# Reading a nanobody interface, mutation by mutation

A lone arginine stands in a loop amid the largely nonpolar site we are examining. The target is a cysteine dioxygenase family protein from Actinocorallia, and the binder is a 122-residue nanobody.

Target sequence: MTVTATDTGTRALSARARSLAEDSAEWLHRVRLDPQGRWYERLHADADHEVWIISWLPGQSTGFHDHGGSAGAFAVVLGELQEALPEGPDVRTLEGGQVRGFGGHHVHDVRNVSGAPAVSVHVYAPPLSRMNRYDLDESGELVTLRSESAEDW

Starting nanobody: QVQLQESGGGLVQAGGSLRLSCAASGSLSDAVAVGWYRQAPGKEREFVATIFLNDQIVYADSVKGRFTISRDNAKNTVYLQMNSLKPEDTAVYYCAVTFLLRGSGRIGYTYWGQGTQVTVSS

Co-folded model of the target and the binder:
């Protein structure tokens, strides 16, 4: 799996996520399902970016989180995922083949609300070093639950 | 396109057993996932059991040790053996199969059956 280090914009990250999804036959066999929580595995990491694959049984989610300043993109390969943003009631549904790119300050909650397993591939630049996790209070404001570092993954 | 038909549901007393079948109208040999899901009234559909990528069998914690998923590719059929049934297992049970479709994109489609009712009386 080859990703060039010269293109770190959100559009480029989305293109890489799309390419990885199109080549999913090369890595899909590695994917596992875990009834205790999302399963994930790092496919690639270098100084400029990293790539994760994630599986989601129905009901599994990230909760609201940021990416510690890293920009990213994810592509859905199997099933579908729903993205919620803290500021709005609307959600975005992504089906197989669809891609979502985002900048370094993005906060979202990604969840499998479908009735079937889902699989996605995620690209981050620079590689994830921190992640803050949030709850929403009754007025819709983010409340920090915890901060994680790369040592936690 | 694949059509799925569940059968084998019914009324059973707690502690009893049922075997569900899911007959597919086409080959299941290329399915990336085959599974059973259930939905009780007023609740979201929940995962029960799946065979994923032909080599992983995964169960929800609530049914592990009591339910067994299996498949017979020659008959294009998926089974769920349910033993030691409890009232909380009462639900409509759905079969689902997922394929990695080729064409203008890699799209995983999941086909669903119409469901079969399982009712476990106390």
């Amino acid at each position: 799996m080859t990703v060039t280090a010269t293109d770190t914009g959100t559009r480029a990250l989305s293109a890489r996520a799309r390419s990885l999804a199109e080549d999913s036959a090369e890595w899909l066999h590695r994917v596992r399902l875990d009834p205790q929580g999302r399963w994930y595995e790092r496919l690639h990491a270098d100084a400029d970016h990293e790539v994760w694959i994630i599986s989601w049984l129905p009901g599994q989610s990230t909760g609201f989180h940021d990416h510690g300043g890293s920009a990213g993109a994810f592509a859905v390969v199997l099933g579908e995922l729903q993205e919620a943003l803290p500021e709005g009631p609307d959600v975005r549904t992504l089906e197989g083949g669809q891609v979502r790119g985002f900048g370094g300050h993005h906060v979202h909650d990604v969840r499998n609300v479908s009735g079937a397993p889902a699989v996605s591939v995620h690209v981050y630049a620079p590689p994830l070093s921190r992640m803050n996790r949030y709850d929403l209070d009754e007025s819709g404001e983010l409340v920090t639950l915890r901060s994680e570092s790369a040592e936690d993954w | 396109q694949v059509q799925l038909q569940e059968s084998g549901g019914g009324l059973v007393q707690a502690g009893g057993s049922l075997r569900l079948s899911c007959a597919a109208s086409g080959s299941l040999s290329d399915a990336v996932a085959v599974g059973w899901y259930r939905q009780a009234p007023g609740k979201e559909r929940e995962f029960v059991a799946t065979i994923f990528l032909n080599d992983q069998i995964v169960y929800a914690d609530s049914v592990k040790g009591r339910f067994t998923i299996s498949r017979d590719n020659a008959k294009n059929t998926v089974y769920l053996q349910m033993n030691s049934l409890k009232p909380e297992d009462t639900a409509v049970y759905y079969c689902a199969v997922t394929f990695l479709l080729r064409g203008s994109g890699r799209i995983g489609y999941t086909y669903w059956g119409q469901g079969t009712q399982v009712t476990v009386s106390s």

All structures and binding changes here are computed, not measured in the lab. Numbering runs sequentially along each chain rather than by an antibody scheme. Each trial mutates the parent sequence, meaning the best design so far.

## Trial 1: L53E + G108A

Problem. In the binder's CDR2 loop, Leu53 rests on target Leu28, while CDR3's Gly108 makes a backbone hydrogen bond with target Val77. Does L53E + G108A retain, exceed, or fall short of the parent sequence's predicted binding?

Solution. It falls far short, and no reliable pose emerges. Charge beside a leucine could be costly, as could a methyl group on a closely approaching backbone; we cannot separate the two.

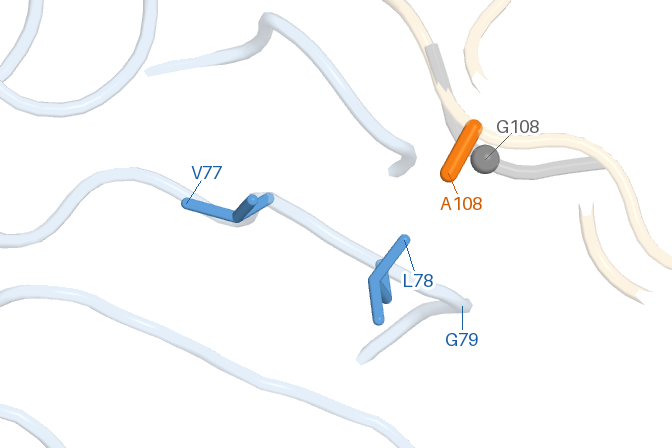
G108A near target Val77, Leu78 and Gly79, with the old residue gray, the new one orange and the target blue. The close-ups each come from a single predicted structure, whose polar contacts are dashed; the text follows the consensus of the predictions, so the two can differ.

## Trial 2: T98W + T110S

Problem. In CDR3, Thr98 grazes target Leu78 and Thr110 grazes target Ala116. Would you expect T98W + T110S to improve, impair, or maintain binding?

Solution. It likely impairs binding severely. The nanobody cannot be placed with confidence, perhaps because tryptophan needs more room than the threonine leaves.

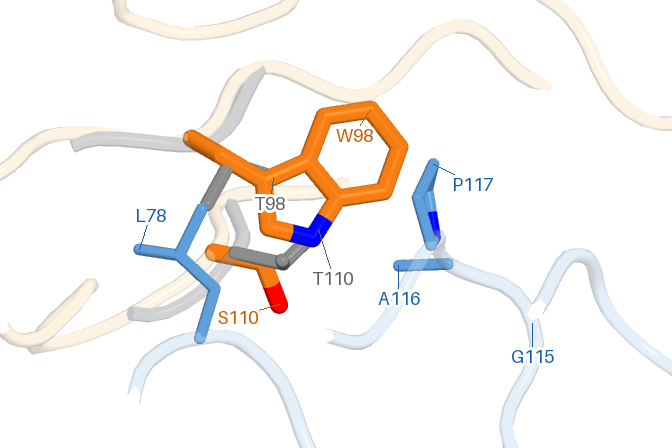
T98W + T110S laid onto the earlier pose, near target Leu78, Ala116 and Pro117.

## Trial 3: A33L + I107V

Problem. CDR1's Ala33 has no steady target contact, and CDR3's Ile107 lies against target Gly96. Is it correct to say that A33L + I107V outperforms the parent sequence?

Solution. Correct; it is predicted to bind better and becomes the parent sequence. Binder Leu33 reaches target Pro117 and Val107 stays on Gly96, though binder Phe52 and Trp112 leave target Leu78 and Gly115, respectively. Leucine against the proline ring plausibly buries more nonpolar surface, but either mutation could supply the gain.

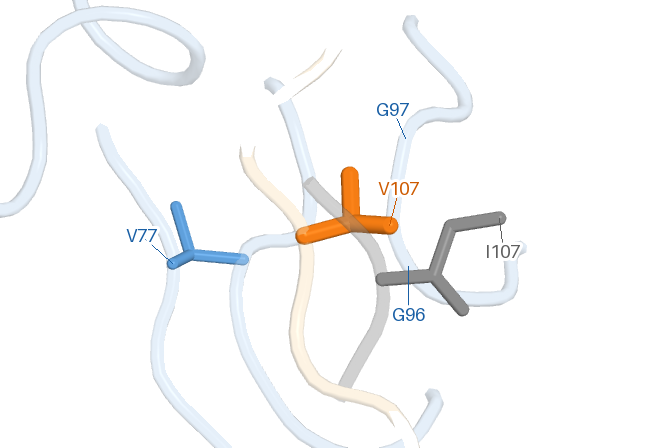
I107V beside target Val77, Gly96 and Gly97.

## Trial 4: L33P + F52P

Problem. Binder Leu33 touches target Pro117, and CDR2's Phe52 covers the target's Val31 and its own Leu33. Is L33P + F52P positive, negative, or null for affinity?

Solution. Strongly negative, most likely, with no dependable pose. Proline removes a backbone hydrogen-bond donor and restricts the chain, so these mutations may distort the binder as well as shorten its reach.

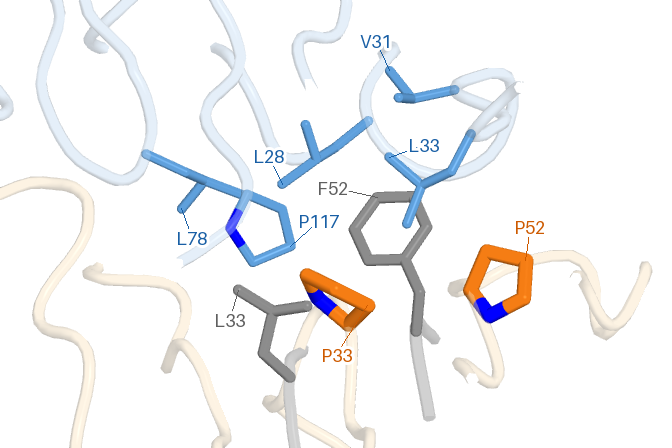
L33P + F52P with target Val31, Leu33, Leu78 and Pro117.

## Trial 5: L33A + F52S

Problem. Take the same binder pair, Leu33 on target Pro117 and Phe52 on target Val31 and Leu33. Does L33A + F52S retain, exceed, or fall short of the parent sequence's binding?

Solution. It falls far short in the prediction, leaving no trustworthy pose. The starting design docks with alanine at position 33, so suspicion falls mainly on losing the aromatic ring.

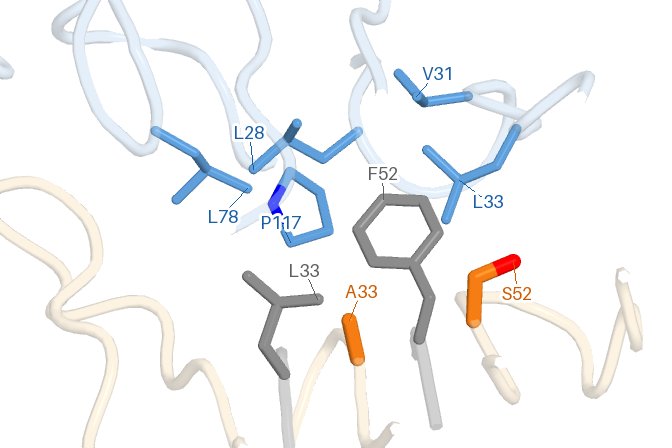
L33A + F52S with target Val31, Leu33, Leu78 and Pro117.

## Trial 6: T50S + G108P

Problem. CDR2's Thr50 brushes target Leu33 and Pro117, and binder Gly108 bonds to the backbone of target Val77. Should T50S + G108P improve, impair, or maintain binding?

Solution. It likely impairs binding greatly. Pro108 presses on target Val77, Leu78 and Gly96, but the hydrogen bond is gone, and Ser50 only skims Pro117. Binder Thr98 replaces Val32 against Leu78. The added packing may be poor compensation for a lost bond and a stiffened loop.

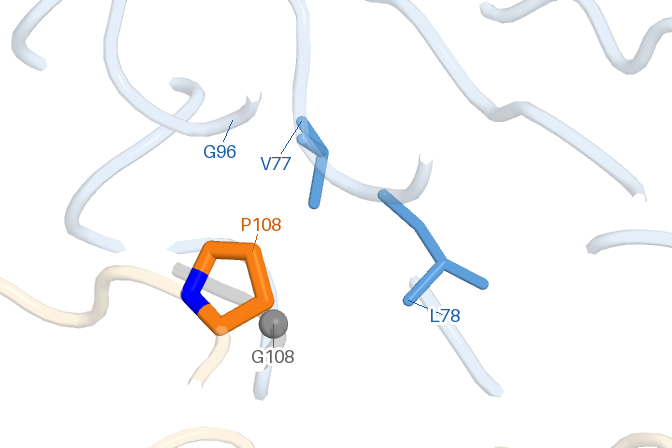
G108P beside target Val77, Leu78 and Gly96.

## Trial 7: F52S + L53I

Problem. Binder Phe52 sits on target Val31 and Leu33, and its neighbor Leu53 on target Leu28 and His29. Is it correct that F52S + L53I outperforms the parent sequence?

Solution. Incorrect; it is predicted to underperform. Neither new residue holds a steady contact. Binder Asn54 gains hydrogen bonds to the backbone of target His29 and Val31, and binder Leu100 reaches target Ala25, but these apparently cannot replace CDR2's nonpolar packing.

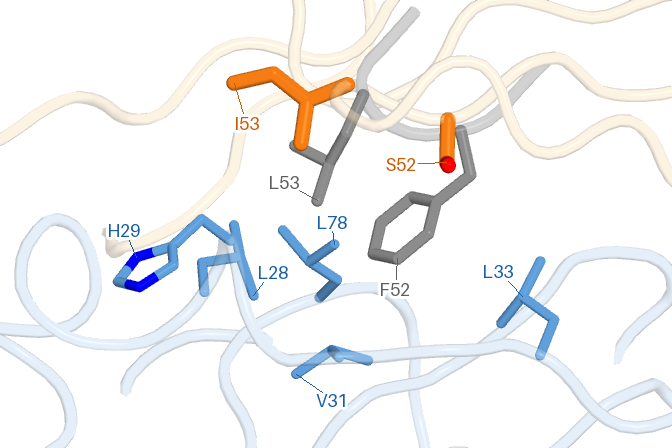
F52S + L53I with target Leu28, His29, Val31 and Leu33.

## Trial 8: L33R + F52I

Problem. Binder Leu33 still meets target Pro117, and binder Phe52 meets target Val31 and Leu33. How would you rate L33R + F52I for affinity: positive, negative, or null?

Solution. Very negative, most likely; no convincing pose appears. Arginine brings charge to a nonpolar contact, and isoleucine, though hydrophobic, may not reproduce a flat ring's fit.

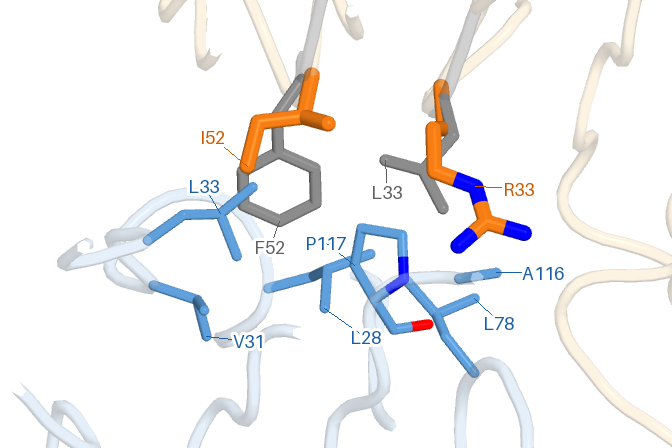
L33R + F52I laid onto the earlier pose, near target Val31, Leu33 and Pro117.

## Trial 9: L53I + G105N

Problem. Binder Leu53 contacts target Leu28 and His29, while CDR3's Gly105 hardly reaches target Glu22. Does L53I + G105N retain, exceed, or fall short of the parent sequence's binding?

Solution. It exceeds it, as modelled, and both mutations carry forward. Ile53 keeps Leu28, while Asn105 nestles against target Asp23 and Ala25, hydrogen bonding with them and with Ser24, largely through its backbone. Binder Gln56, Thr98 and Leu100 gain packing on target Leu33, Leu78 and Ala25, respectively, while binder Val107 and Gly108 release target Gly96 and Val77. The closer approach to the target's helix may help, but neither mutation is tested alone.

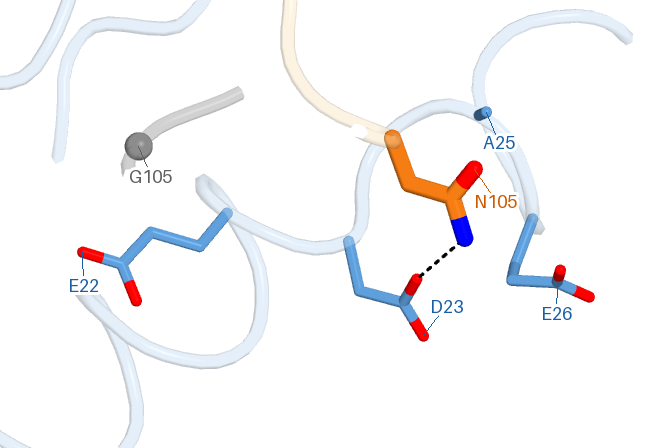
G105N near target Glu22, Asp23 and Ala25, with the old binder laid onto the new pose.

## Trial 10: F52D + N54D

Problem. Binder Phe52 now spans target Leu28, Val31 and Leu33, and binder Asn54 bonds to that valine's backbone. Would F52D + N54D improve, impair, or maintain binding?

Solution. It likely impairs binding badly. Asp54 forms a salt bridge with target Arg32, which Asp52 only grazes. The pose shifts, and binder Gln56 and Phe47 lose hydrogen bonds to target Leu33 and Gly115, respectively. Pairing with the arginine seemingly cannot pay for abandoning the hydrophobic patch.

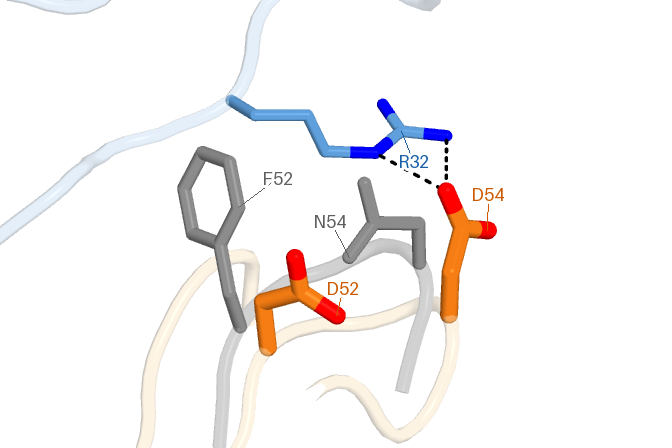
F52D + N54D near target Arg32, with the old binder laid onto the new pose.

## Trial 11: G108S + Y109Q

Problem. Neither Gly108 nor Tyr109 in CDR3 now touches the target steadily. Is it correct to say that G108S + Y109Q outperforms the parent sequence?

Solution. Correct; computed binding improves, and this becomes the parent sequence. Ser108 hydrogen bonds to the backbone of target Val77, while Gln109 finds no steady partner. Binder Val32 and Phe52 return to target Leu78 as Thr98 leaves it, binder Leu100 gains target Leu28, and binder Asn105 loses target Asp23. A small polar residue may secure the loop to the strand, although Gln109 could contribute indirectly.

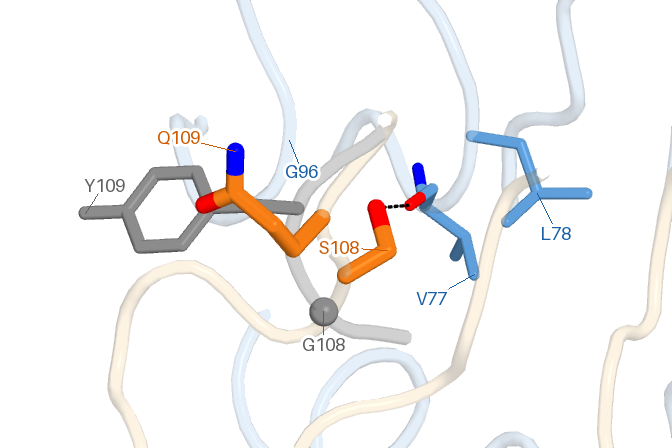
G108S + Y109Q with target Val77, Leu78 and Gly96.

## Trial 12: L33Q + V107I

Problem. Binder Leu33 rests on target Pro117, and binder Val107 now sits among target Ala21, Glu22, Val77, Gly96 and Gly97. Is L33Q + V107I positive, negative, or null for affinity?

Solution. Negative, most likely. Despite added contacts elsewhere, Gln33 scarcely meets Pro117, and Ile107 loses Val77 and Gly96. A polar amide probably suits the proline less well, and isoleucine may be too long to settle where valine does.

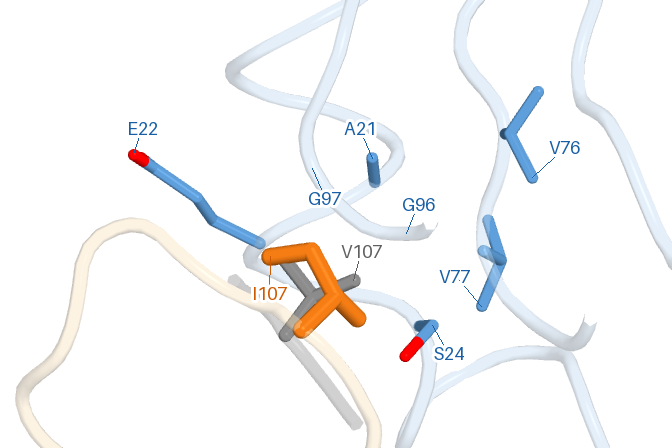
V107I among target Ala21, Glu22, Val77, Gly96 and Gly97.

## Trial 13: Y59T + V107G

Problem. CDR2's Tyr59 makes no steady contact, whereas binder Val107 lies between the target's Ala21–Glu22 helix, Val77 and Gly96–Gly97. Does Y59T + V107G retain, exceed, or fall short of the parent sequence's binding?

Solution. It is predicted to fall far short. Thr59 also lacks a partner, and Gly107 merely brushes Val77 and Gly97. Emptying the valine's niche is the likeliest cause.

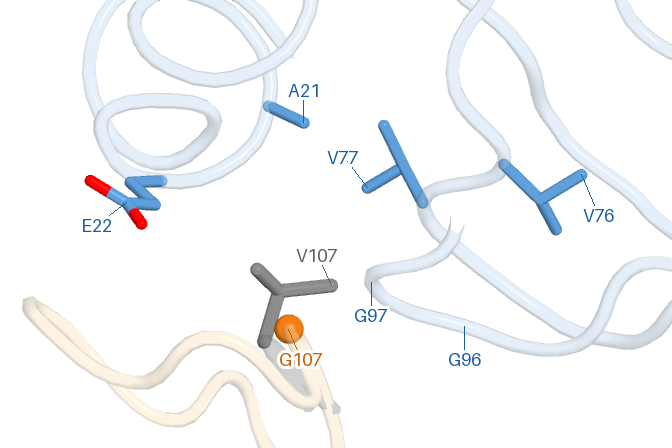
V107G with target Ala21, Glu22, Val77 and Gly97.

## Trial 14: D30S + N105G

Problem. CDR1's Asp30 has no steady partner, and binder Asn105 now only skims target Glu22, Gly96 and Gly97. Should D30S + N105G improve, impair, or maintain binding?

Solution. It likely maintains binding, and the parent sequence stays. Ser30 remains free and Gly105 marginal, although binder Arg106 loses a backbone hydrogen bond with target Gly97. Whatever Asn105 offers in trial 9, it appears dispensable in this arrangement.

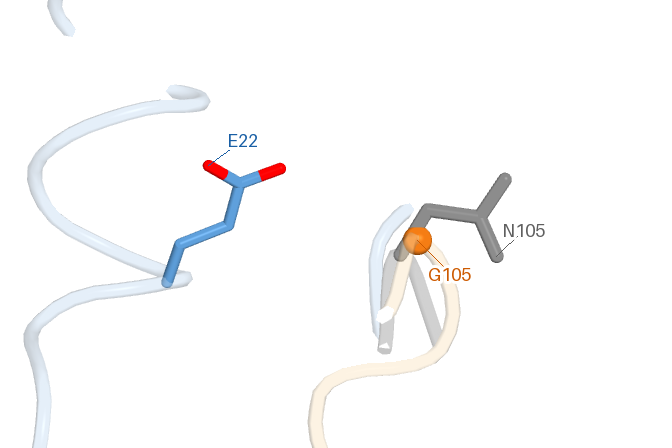
N105G near target Glu22.

## Trial 15: N54S + V107G

Problem. Binder Asn54 bonds to the backbone of target His29, and binder Val107 occupies its niche by target Ala21, Val77 and Gly97. Is it correct that N54S + V107G outperforms the parent sequence?

Solution. Incorrect; its predicted binding is far weaker. Ser54 bonds to target Arg32 instead, and binder Ile53 leaves His29. Gly107 makes only glancing contact, and its neighbors Arg106 and Ser108 lose their bonds to the target backbone. Together with trial 13, this suggests that valine both fills the niche and positions the loop.

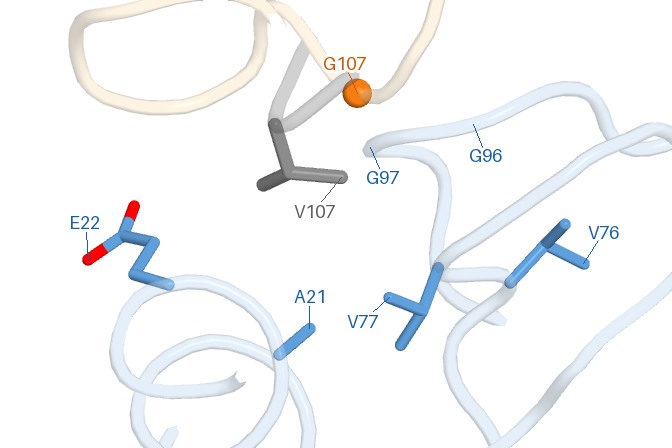
V107G beside target Ala21, Val77, Gly96 and Gly97.

## Trial 16: F52R + S108L

Problem. Binder Phe52 contacts target Val31, Arg32, Leu33 and Leu78, while binder Ser108 bonds to the backbone of target Val77. Would you rate F52R + S108L positive, negative, or null for affinity?

Solution. Sharply negative, most likely, with no credible pose. Arginine would put charge on a nonpolar patch beside another arginine, and leucine would replace a small hydroxyl with bulk. Either could be responsible.

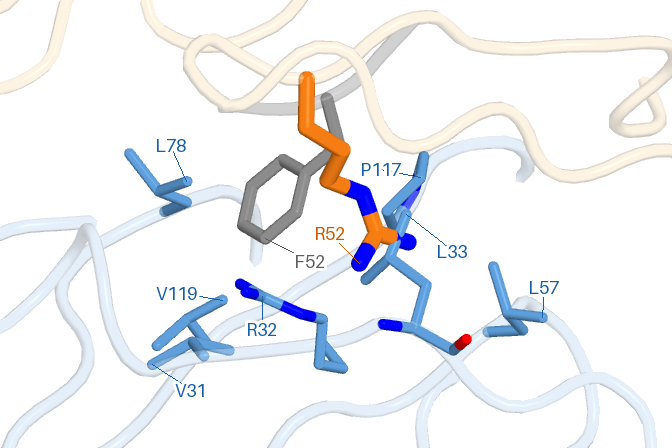
F52R laid onto the earlier pose, near target Val31, Arg32, Leu33 and Leu78.

## What this target wants

The best design comes from trial 11 and carries A33L + L53I + G105N + I107V + G108S + Y109Q. It is predicted to bind far better than the start, with a confidently modelled interface.

Final nanobody: QVQLQESGGGLVQAGGSLRLSCAASGSLSDAVLVGWYRQAPGKEREFVATIFINDQIVYADSVKGRFTISRDNAKNTVYLQMNSLKPEDTAVYYCAVTFLLRGSNRVSQTYWGQGTQVTVSS

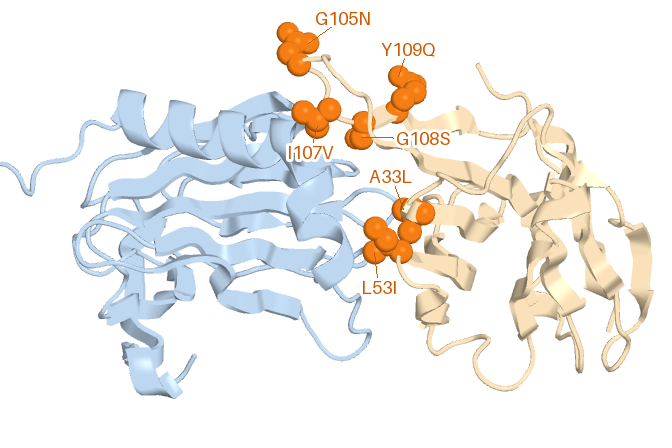
The final complex, with the target pale blue, the binder pale orange and side chains that differ from the start as orange spheres.

Because mutations come in pairs, each preference is an inference. The predictions favor a nonpolar center, with binder Phe52 on target Val31, Arg32, Leu33 and Leu78; every variant lacking that ring fares worse. Around it they favor aliphatic side chains: binder Leu33 on target Pro117, and binder Val32, Ile53 and Leu100 around target Leu28. Binder Asn54 and Gln56 add hydrogen bonds to the target backbone, while the untested framework residues Tyr37 and Phe47 cover target Pro117 and Pro58.

In CDR3, the predictions favor a compact valine at 107, flanked by Arg106 and a small, polar Ser108 that bond to the backbone of target Gly97 and Val77. Binder positions 30 and 105 look tolerant.

They disfavor variants with charge at binder positions 33, 52 or 53, proline at 33, 52 or 108, bulk at 98 or 108, or glycine at 107. Even a salt bridge to the conspicuous target Arg32 appears a poor trade for the nonpolar packing beside it.